# An antibody Fv against an Ltp-like domain, mutation by mutation

The starting design was an antibody Fv that set loops from both its heavy (VH) and light (VL) chains against the helices and connecting loops of the target, a putative host cell surface-exposed lipoprotein from Bacillota with an Ltp-like helix-turn-helix domain. Nothing here was measured: all structures and binding effects are computational predictions.

Target sequence: MIKGQQYAERMYMSERGVYDQLVSEYGENFPEEAAQYAIENIKADYNKNALEKAKTYQSRMSMSRDSIWEQLVSEHGENFTEEQANFALENLPN

Starting design: VH: EVQLVQSGAEVKKPGASVKVSCKASGYTKYNLAMHWVRQAPGQGLEWIGGILLVVGKTVYRRKFQGRVTMTADTSTSTVYMELSSLRSEDTAVYYCARDVTPVGLDVWGQGTLVTVSS VL: DVQVTQSPSSLSASVGDRVTITCRSSQSLDDDDYIITLSWYLHKPGKAPQLLIYEVSNRASGVPDRFSGSGSGTDFTLTISSLQPEDFATYYCMQLEGAFLTFGQGTKVEIK

The two are predicted to dock like this:
């Protein structure tokens, strides 16, 4: 649970990204039930996390808005929900 | 369980190009990026550039801008680095390394020796 | 370009010694608007580099607790509290800023 909260707060990860890191044998290797319990108890603003990731992609990598959206929602990328990615793009500075 | 396997050693003449491959085995997830790092004889580690696997966006160290091209083939889990206009100072061992932010470069390929000689 | 400078370039030490290596970045890692972090790597001849410390102070999986990282702003430190025979290697810090990576020039730790 402490590691999951750190991933969400400090690394701006998506909820699914945190879950996957918790269960991964290359990550924390938690049982799925423990990881699910941890996710349900994490206090994080995943809309804000998506926005922070989007800002980094825009400013540091010069990515287009379409590429940012795809990177945010892809299950092989950041794995945010479409709603969270839309929030990020609507609030991304120009 | 995740392994990165690179293509074999290459010997090239000045002015030629080299293309090194890096194939990932095992499951990969998240915003995985692949980076290329080299070490010339007697020198330290030098980052060349990286590629985001989902969208194909590349970033290159300025020193290599215009001479390096990185590509990814997601269907085969393979990334490529092509370096052109080779010089003798490009002689080095070239590594690919996986970036799983926030963890950093946690998995490295075995290295590919590229020798550039007249 | 971001500059990352390690000190010292090399050192000689005995098994059991406390070893400290420093890394200084020309750019502060305290920027709240960007993902900026620093990691440490071990490299032995004939082998690929190995991740030791990520995000300044977190040990990677399987790394012994004699390795620790600290620092903030522009100044960072890797400490080996009691040097072991397998620790003789070259150590690199690396700054990540967005998708850009910059290695320090390395610190070679040799047997005295």
């Amino acid at each position: 649970m402490i590691k999951g909260q750190q991933y969400a707060e400090r690394m701006y990860m998506s909820e699914r990204g945190v879950y996957d890191q918790l269960v991964s044998e290359y990550g924390e290797n938690f049982p799925e039930e423990a990881a699910q319990y941890a996710i349900e108890n994490i206090k994080a603003d995943y809309n804000k996390n998506a926005l922070e990731k989007a800002k980094t992609y825009q400013s540091r990598m010069s990515m287009s808005r379409d590429s940012i959206w795809e990177q945010l929602v892809s299950e092989h990328g950041e794995n945010f929900t479409e709603e969270q990615a839309n929030f990020a793009l609507e609030n991304l500075p120009n | 369980e995740v392994q990165l396997v690179q293509s074999g050693a290459e010997v090239k003449k000045p002015g030629a190009s080299v293309k090194v491959s890096c194939k990932a085995s095992g499951y990969t997830k998240y915003n995985l990026a692949m980076h290329w790092v080299r070490q010339a004889p007697g020198q330290g580690l030098e980052w060349i550039g990286g590629i985001l696997l989902v969208v194909g966006k590349t970033v290159y160290r300025r020193k290599f801008q215009g001479r390096v091209t990185m590509t990814a083939d997601t269907s085969t889990s393979t990334v490529y680095m092509e370096l052109s206009s080779l010089r003798s100072e490009d002689t080095a061992v070239y590594y690919c390394a996986r970036d799983v932010t926030p963890v950093g470069l946690d998995v490295w390929g075995q290295g590919t020796l590229v020798t550039v000689s007249s | 370009d971001v500059q990352v400078t390690q000190s010292p370039s090399s050192l000689s030490a005995s098994v059991g010694d406390r070893v400290t290596i420093t890394c200084r970045s020309s750019q502060s890692l305290d920027d709240d608007d960007y993902i900026i972090t620093l990691s440490w790597y071990l490299h032995k001849p004939g082998k690929a580099p190995q991740l030791l410390i990520y995000e300044v102070s977190n040990r990677a999986s399987g790394v012994p607790d004699r390795f620790s990282g600290s620092g903030s702003g522009t100044d960072f430190t890797l400490t080996i509290s009691s040097l072991q025979p397998e620790d003789f290697a070259t150590y690199y810090c690396m700054q990540l800023e967005g998708a850009f990576l910059t290695f320090g020039q390395g610190t070679k730790v040799e047997i005295k």

Numbering is sequential along each chain. Binder residues carry a VH or VL label, and all others belong to the target.

In CDR-H2, VH Leu52 lay against target Tyr57, Met61 and Met63, while VH Val54 and VH Val55 rested around Glu70. VH Lys57 hydrogen-bonded to the backbone of Met61. Elsewhere, CDR-H1 reached target Asp20, VH Pro102 in CDR-H3 touched Tyr7 and Met11, and framework residue VH Val2 met Tyr26. The light chain's contacts included a salt bridge from VL Glu97 to target Arg60.

## CDR-H1 and the helix around target Asp20

Step 1 changed VH tyrosine 30 to phenylalanine, which lowered predicted affinity relative to the starting design. The tyrosine had leaned on target Asp20 and hydrogen-bonded to its backbone. Phenylalanine keeps the ring but lacks the hydroxyl, so losing that bond was a plausible cause, although the variant could not be placed reliably on the target. The tyrosine stayed.

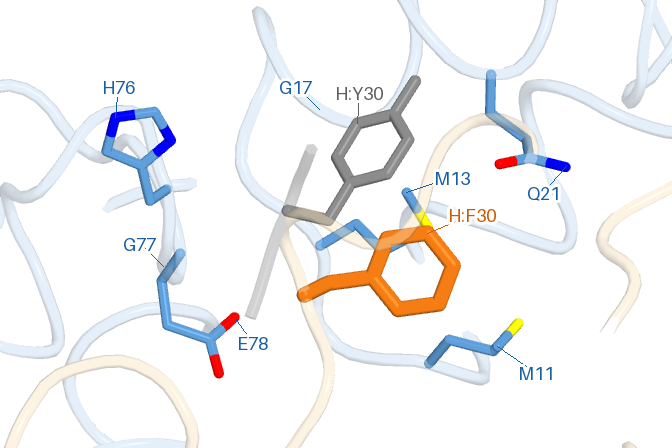
VH tyrosine 30 (old side chain, gray) to phenylalanine (new, orange), with target residues in blue, including Gly17, Gln21 and His76. Throughout, dashed lines are the polar contacts of just the one model drawn; the text follows the consensus of the predictions, so the two can differ.

Step 2 took VH lysine 29 to arginine, and predicted binding was flat. The lysine had rested against target Asp20, whereas the arginine sat near Arg16, another positive charge. The VH Tyr30 hydrogen bond and the packing of VL Glu97 against Arg60 also disappeared. These changes looked unfavorable, yet carried no clear cost. The mutation was not kept.

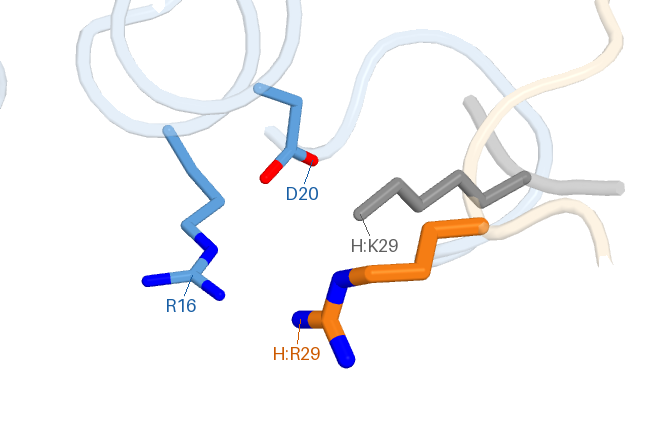
VH lysine 29 to arginine near target Arg16 and Asp20, with the old binder overlaid on the new pose.

In step 3, the VH threonine 28 to aspartate variant roughly maintained its modelled affinity. Neither side chain held a lasting contact with the target, so the new charge probably had nothing to act on. VH Leu52 picked up a contact with target Gln71, but the starting design remained the running best.

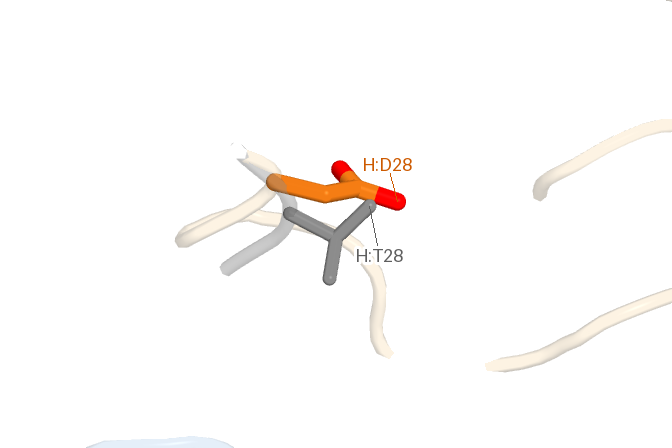
VH threonine 28 to aspartate, with no target residue near enough to draw.

## The light chain loops and target Tyr26

Step 4 combined VL isoleucine 36 to tyrosine with VL glycine 98 to leucine, and the pair raised predicted affinity over the running best. VL position 36 had no stable target contact before or after. In CDR-L3, the glycine had only grazed target Thr56, while the leucine settled against Thr56, Tyr57 and Met61, joining VH Leu52 on a largely nonpolar patch.

Covering more of that patch was a likely source of the gain, though neither mutation was tested alone. Elsewhere, VH Asp106 met target Tyr26, while VL Ile35 left Lys53 and VL Glu55 left Met11. Both mutations were carried forward.

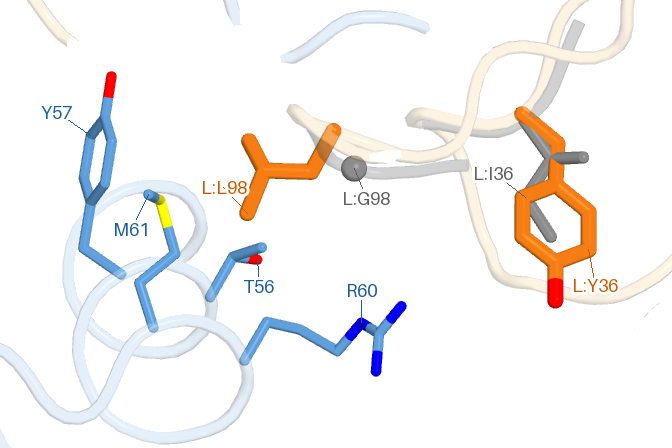
VL glycine 98 to leucine and VL isoleucine 36 to tyrosine with target Thr56, Tyr57, Arg60 and Met61, the old binder overlaid on the new pose.

For step 5, VH aspartate 106 to methionine, computed binding came out about level. Both side chains lay against target Tyr26, and VL Ile35 regained its contact with Lys53. This part of CDR-H3 seemed to accept a charged or a nonpolar side chain equally well, and the aspartate stayed.

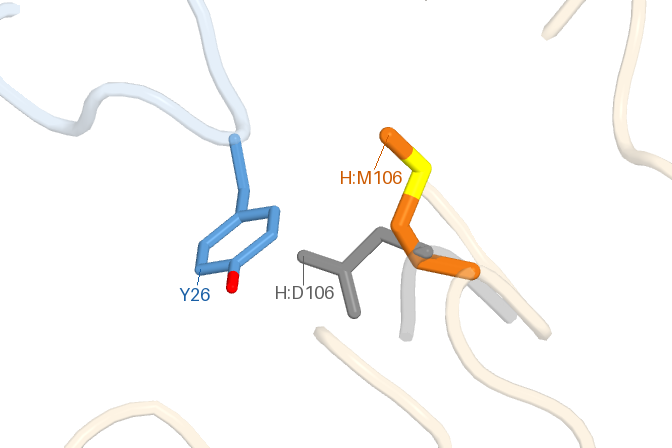
VH aspartate 106 to methionine beside target Tyr26.

## CDR-H2, CDR-L1 and the neighboring loops

Step 6 paired VH valine 55 to histidine with VL tyrosine 34 to methionine, and the variant's predicted affinity decreased sharply. The valine had fitted against target Ser67, Glu70 and Gln71 on a helix. VL Tyr34, which touched Arg60 at the start, had no regular contact in the running best. A bulkier, more polar histidine may not have fitted the valine's place, but no dependable pose emerged and the two effects could not be separated. Both mutations were dropped.

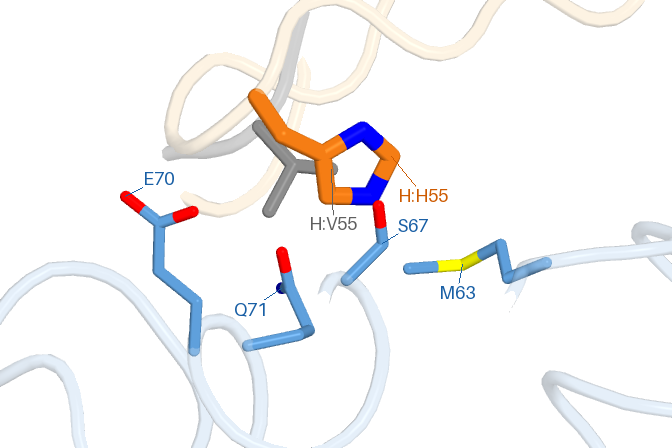
VH valine 55 to histidine among target Met63, Ser67, Glu70 and Gln71.

Step 7 changed VL tyrosine 34 to arginine, which raised expected affinity above the running best. Where the tyrosine had been disengaged, the arginine lay against target Arg60, bringing like charges together. VL Asn58 also lost a hydrogen bond to Lys3. Arginines can stack their flat ends despite their charge, but the contacts did not really explain this gain. The variant became the running best.

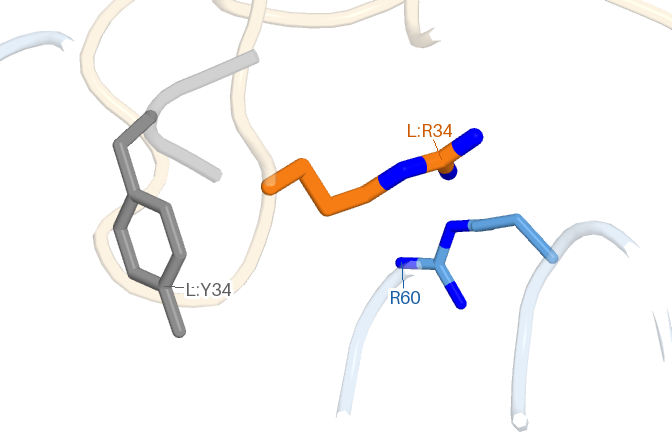
VL tyrosine 34 to arginine beside target Arg60, with the old binder overlaid on the new pose.

Step 8 joined VH threonine 101 to leucine with VL aspartate 33 to tryptophan, and predicted binding was down. The threonine had brushed target Met11 and Met13, and the leucine only skimmed Met13, Gln21 and Lys53. The tryptophan rested on Arg10, replacing the aspartate's faint contact with Arg60.

VL Asn58 and VL Ser61 gained hydrogen bonds to Lys3 and the Glu25 backbone, respectively, while VL Ile35 left Tyr12 and VL Arg34 no longer held its charge near Arg60. The larger hydrophobic side chains may have been poorly buried, but these mixed changes singled out neither mutation. Neither was kept.

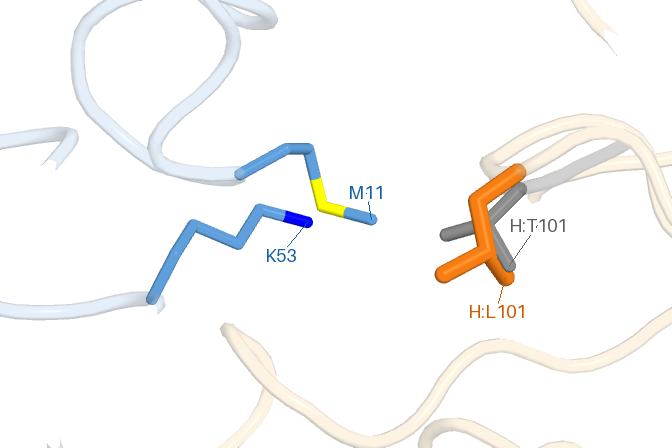
VH threonine 101 to leucine with target Met11 and Lys53.

In step 9, the variant with VH leucine 52 to aspartate and VL threonine 37 to isoleucine showed a large decrease in modelled affinity. The leucine had sat on target Tyr57, Met61 and Met63, and the threonine on Met11. The variant gave no trustworthy bound structure. Stripping water from a carboxylate to press it against a nonpolar patch is costly, which made the aspartate the likelier cause, though the isoleucine could have contributed. The pair was discarded.

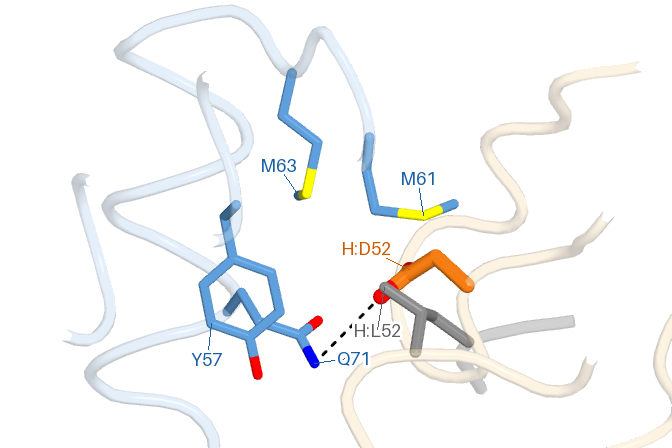
VH leucine 52 to aspartate facing target Tyr57, Met61, Met63 and Gln71.

## CDR-L3 and CDR-H3

Step 10, VL leucine 96 to isoleucine, lowered predicted affinity against the running best. Neither residue engaged the target consistently, so the contacts offered no explanation. Isoleucine branches closer to the backbone and might have disturbed the loop carrying VL Glu97 and VL Leu98. The leucine was retained.

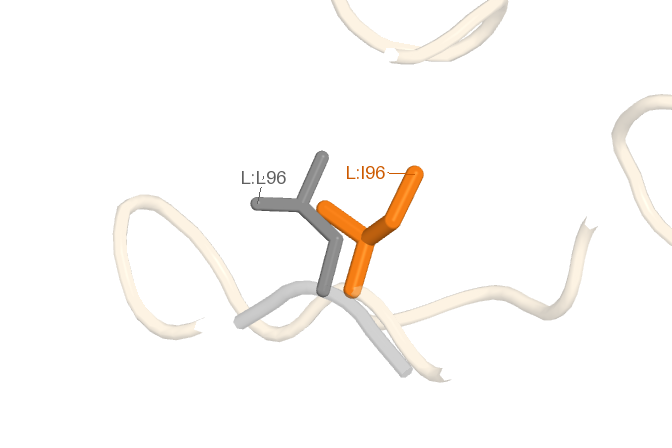
VL leucine 96 to isoleucine, with no target residue within drawing range.

For step 11, VH leucine 105 to glutamine, computed binding was up. The leucine had made no lasting contact, whereas the glutamine lay against target Tyr26 and hydrogen-bonded to its backbone. Tyr26 sits in a loop, where backbone groups are often free to pair with a side-chain amide, and this probably helped.

The surrounding interface shifted too. VH Val100 and VH Thr101 gathered against Tyr26, and VH Asn31 formed a backbone-to-backbone hydrogen bond with His76. Meanwhile, VH Asp106 left Tyr26, and VH Pro102 left Tyr7 and Met11. The glutamine was carried forward.

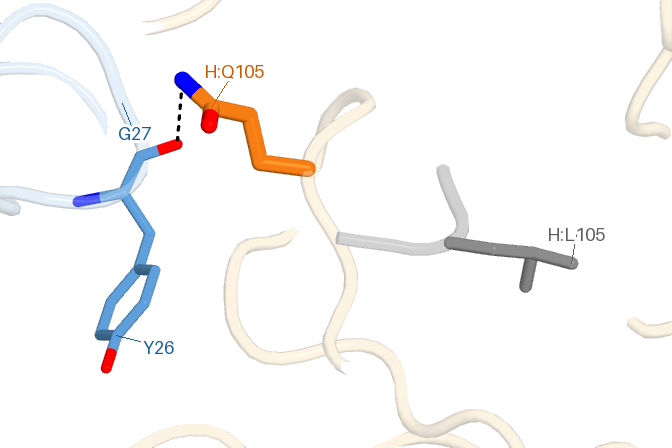
VH leucine 105 to glutamine at target Tyr26 and Gly27, with the old binder overlaid on the new pose.

Step 12 combined VH proline 102 to aspartate with VL tyrosine 36 to leucine, and the variant's expected affinity fell steeply. The proline had by now settled against target Met13 and Gln21, but the aspartate lay on Met11. The leucine lost the tyrosine's glancing contact with Arg60. Although VH Leu32 reached Glu78, the His76 backbone bond vanished, and VH Val100 and VH Thr101 came off Tyr26. Replacing a rigid proline with a charged residue may have reshaped CDR-H3, but its share of the loss was unknown. Both mutations were rejected.

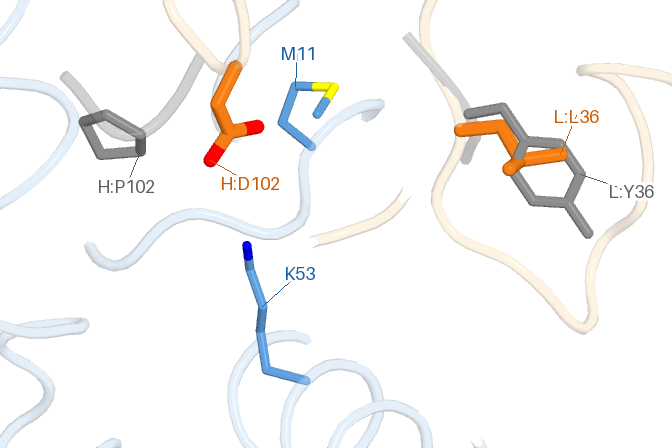
VH proline 102 to aspartate and VL tyrosine 36 to leucine with target Met11 and Lys53, the old binder overlaid on the new pose.

Step 13 changed VH proline 102 to alanine, which lowered predicted affinity from the running best. Packing against target Met13 and Gln21 gave way to a hydrogen bond from the alanine's backbone to Gln21. A salt bridge between VH Lys29 and Asp20 was lost, as was the bond between VH Asn31 and His76. This single mutation suggested that the proline ring itself mattered, through packing, rigidity or both. The proline stayed.

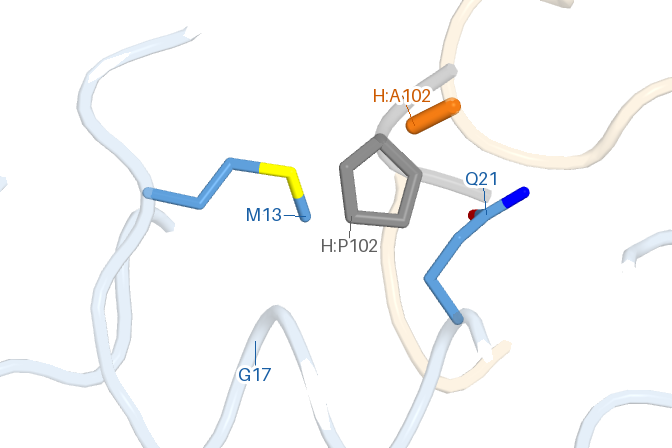
VH proline 102 to alanine near target Met13, Gly17 and Gln21.

## CDR-H1 and CDR-H2

For step 14, VH leucine 32 to asparagine, modelled binding was far down. The leucine had covered target Gly77, while the asparagine scarcely reached His76. At Tyr26, VH Val2 lost its hydrogen bond, and VH Val100 and VH Thr101 lost their packing. A nonpolar side chain lying over the glycine may have helped seat the heavy chain as a whole. The mutation was dropped.

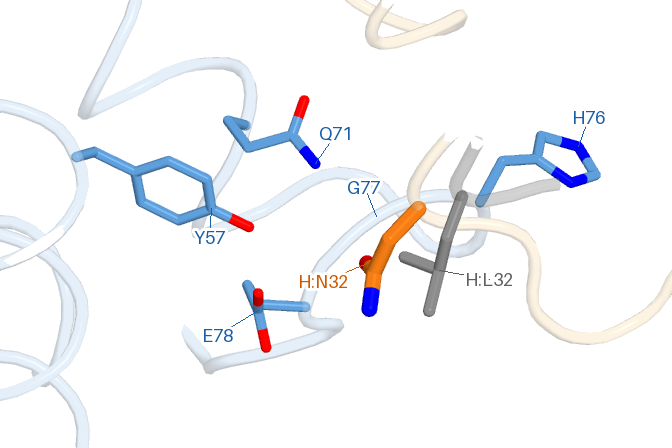
VH leucine 32 to asparagine with target Tyr57, Gln71, His76, Gly77 and Glu78.

Step 15 paired VH leucine 52 to aspartate with VL aspartate 32 to glutamate, and the variant's predicted affinity decreased greatly. The leucine had covered target Tyr57, Met61 and Met63, and VL Asp32 had bonded to Tyr12 through its own backbone, as glutamate could in principle also do. No reliable pose was found, and neither mutation was kept. Similar losses with different partners pointed toward the aspartate at VH position 52, although it was never tested alone.

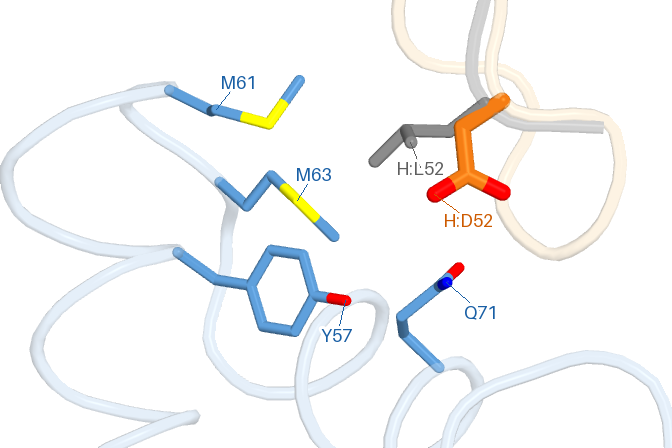
VH leucine 52 to aspartate with target Tyr57, Met61, Met63 and Gln71, the variant overlaid on the earlier design's pose.

## The whole interface

The overall best design came from step 11. It carried VH leucine 105 to glutamine, VL tyrosine 34 to arginine, VL isoleucine 36 to tyrosine and VL glycine 98 to leucine. Its predicted binding was far better than at the start, with moderate confidence in the modelled interface.

Final design: VH: EVQLVQSGAEVKKPGASVKVSCKASGYTKYNLAMHWVRQAPGQGLEWIGGILLVVGKTVYRRKFQGRVTMTADTSTSTVYMELSSLRSEDTAVYYCARDVTPVGQDVWGQGTLVTVSS VL: DVQVTQSPSSLSASVGDRVTITCRSSQSLDDDDRIYTLSWYLHKPGKAPQLLIYEVSNRASGVPDRFSGSGSGTDFTLTISSLQPEDFATYYCMQLELAFLTFGQGTKVEIK

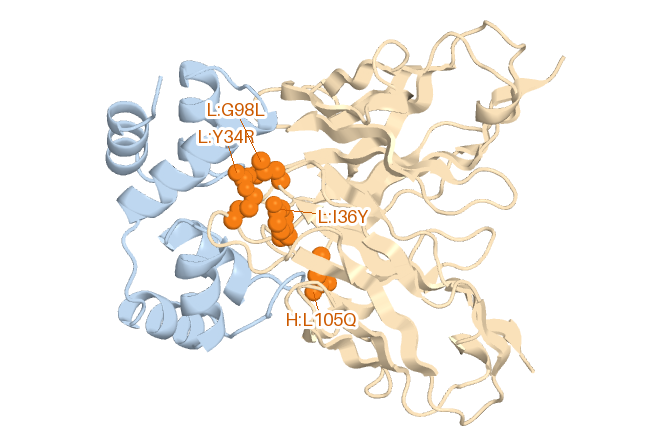
The final complex, with the target pale blue, the binder pale orange and side chains that differ from the start as orange spheres.

On this target, the predictions favored nonpolar cover for the patch of Tyr57, Met61 and Met63, supplied by VH Leu52 and probably helped by VL Leu98, with compact VH Val55 alongside. At the target's Tyr26 loop they favored glutamine at VH position 105, able both to pack and to bond with the backbone. They also preferred a hydroxyl-bearing tyrosine at VH position 30 near Asp20, leucine at VH position 32 over Gly77, and proline at VH position 102 against Met13 and Gln21. Arginine at VL position 34 and leucine at VL position 96 were favored for reasons the contacts left unclear.

The predictions argued against a polar replacement for VH Leu32 and against removing the VH Pro102 ring or the VH Tyr30 hydroxyl. On the weaker evidence of paired mutations, they also discouraged a negative charge at VH position 52, histidine at VH position 55, and larger hydrophobic side chains at VH position 101 and VL position 33.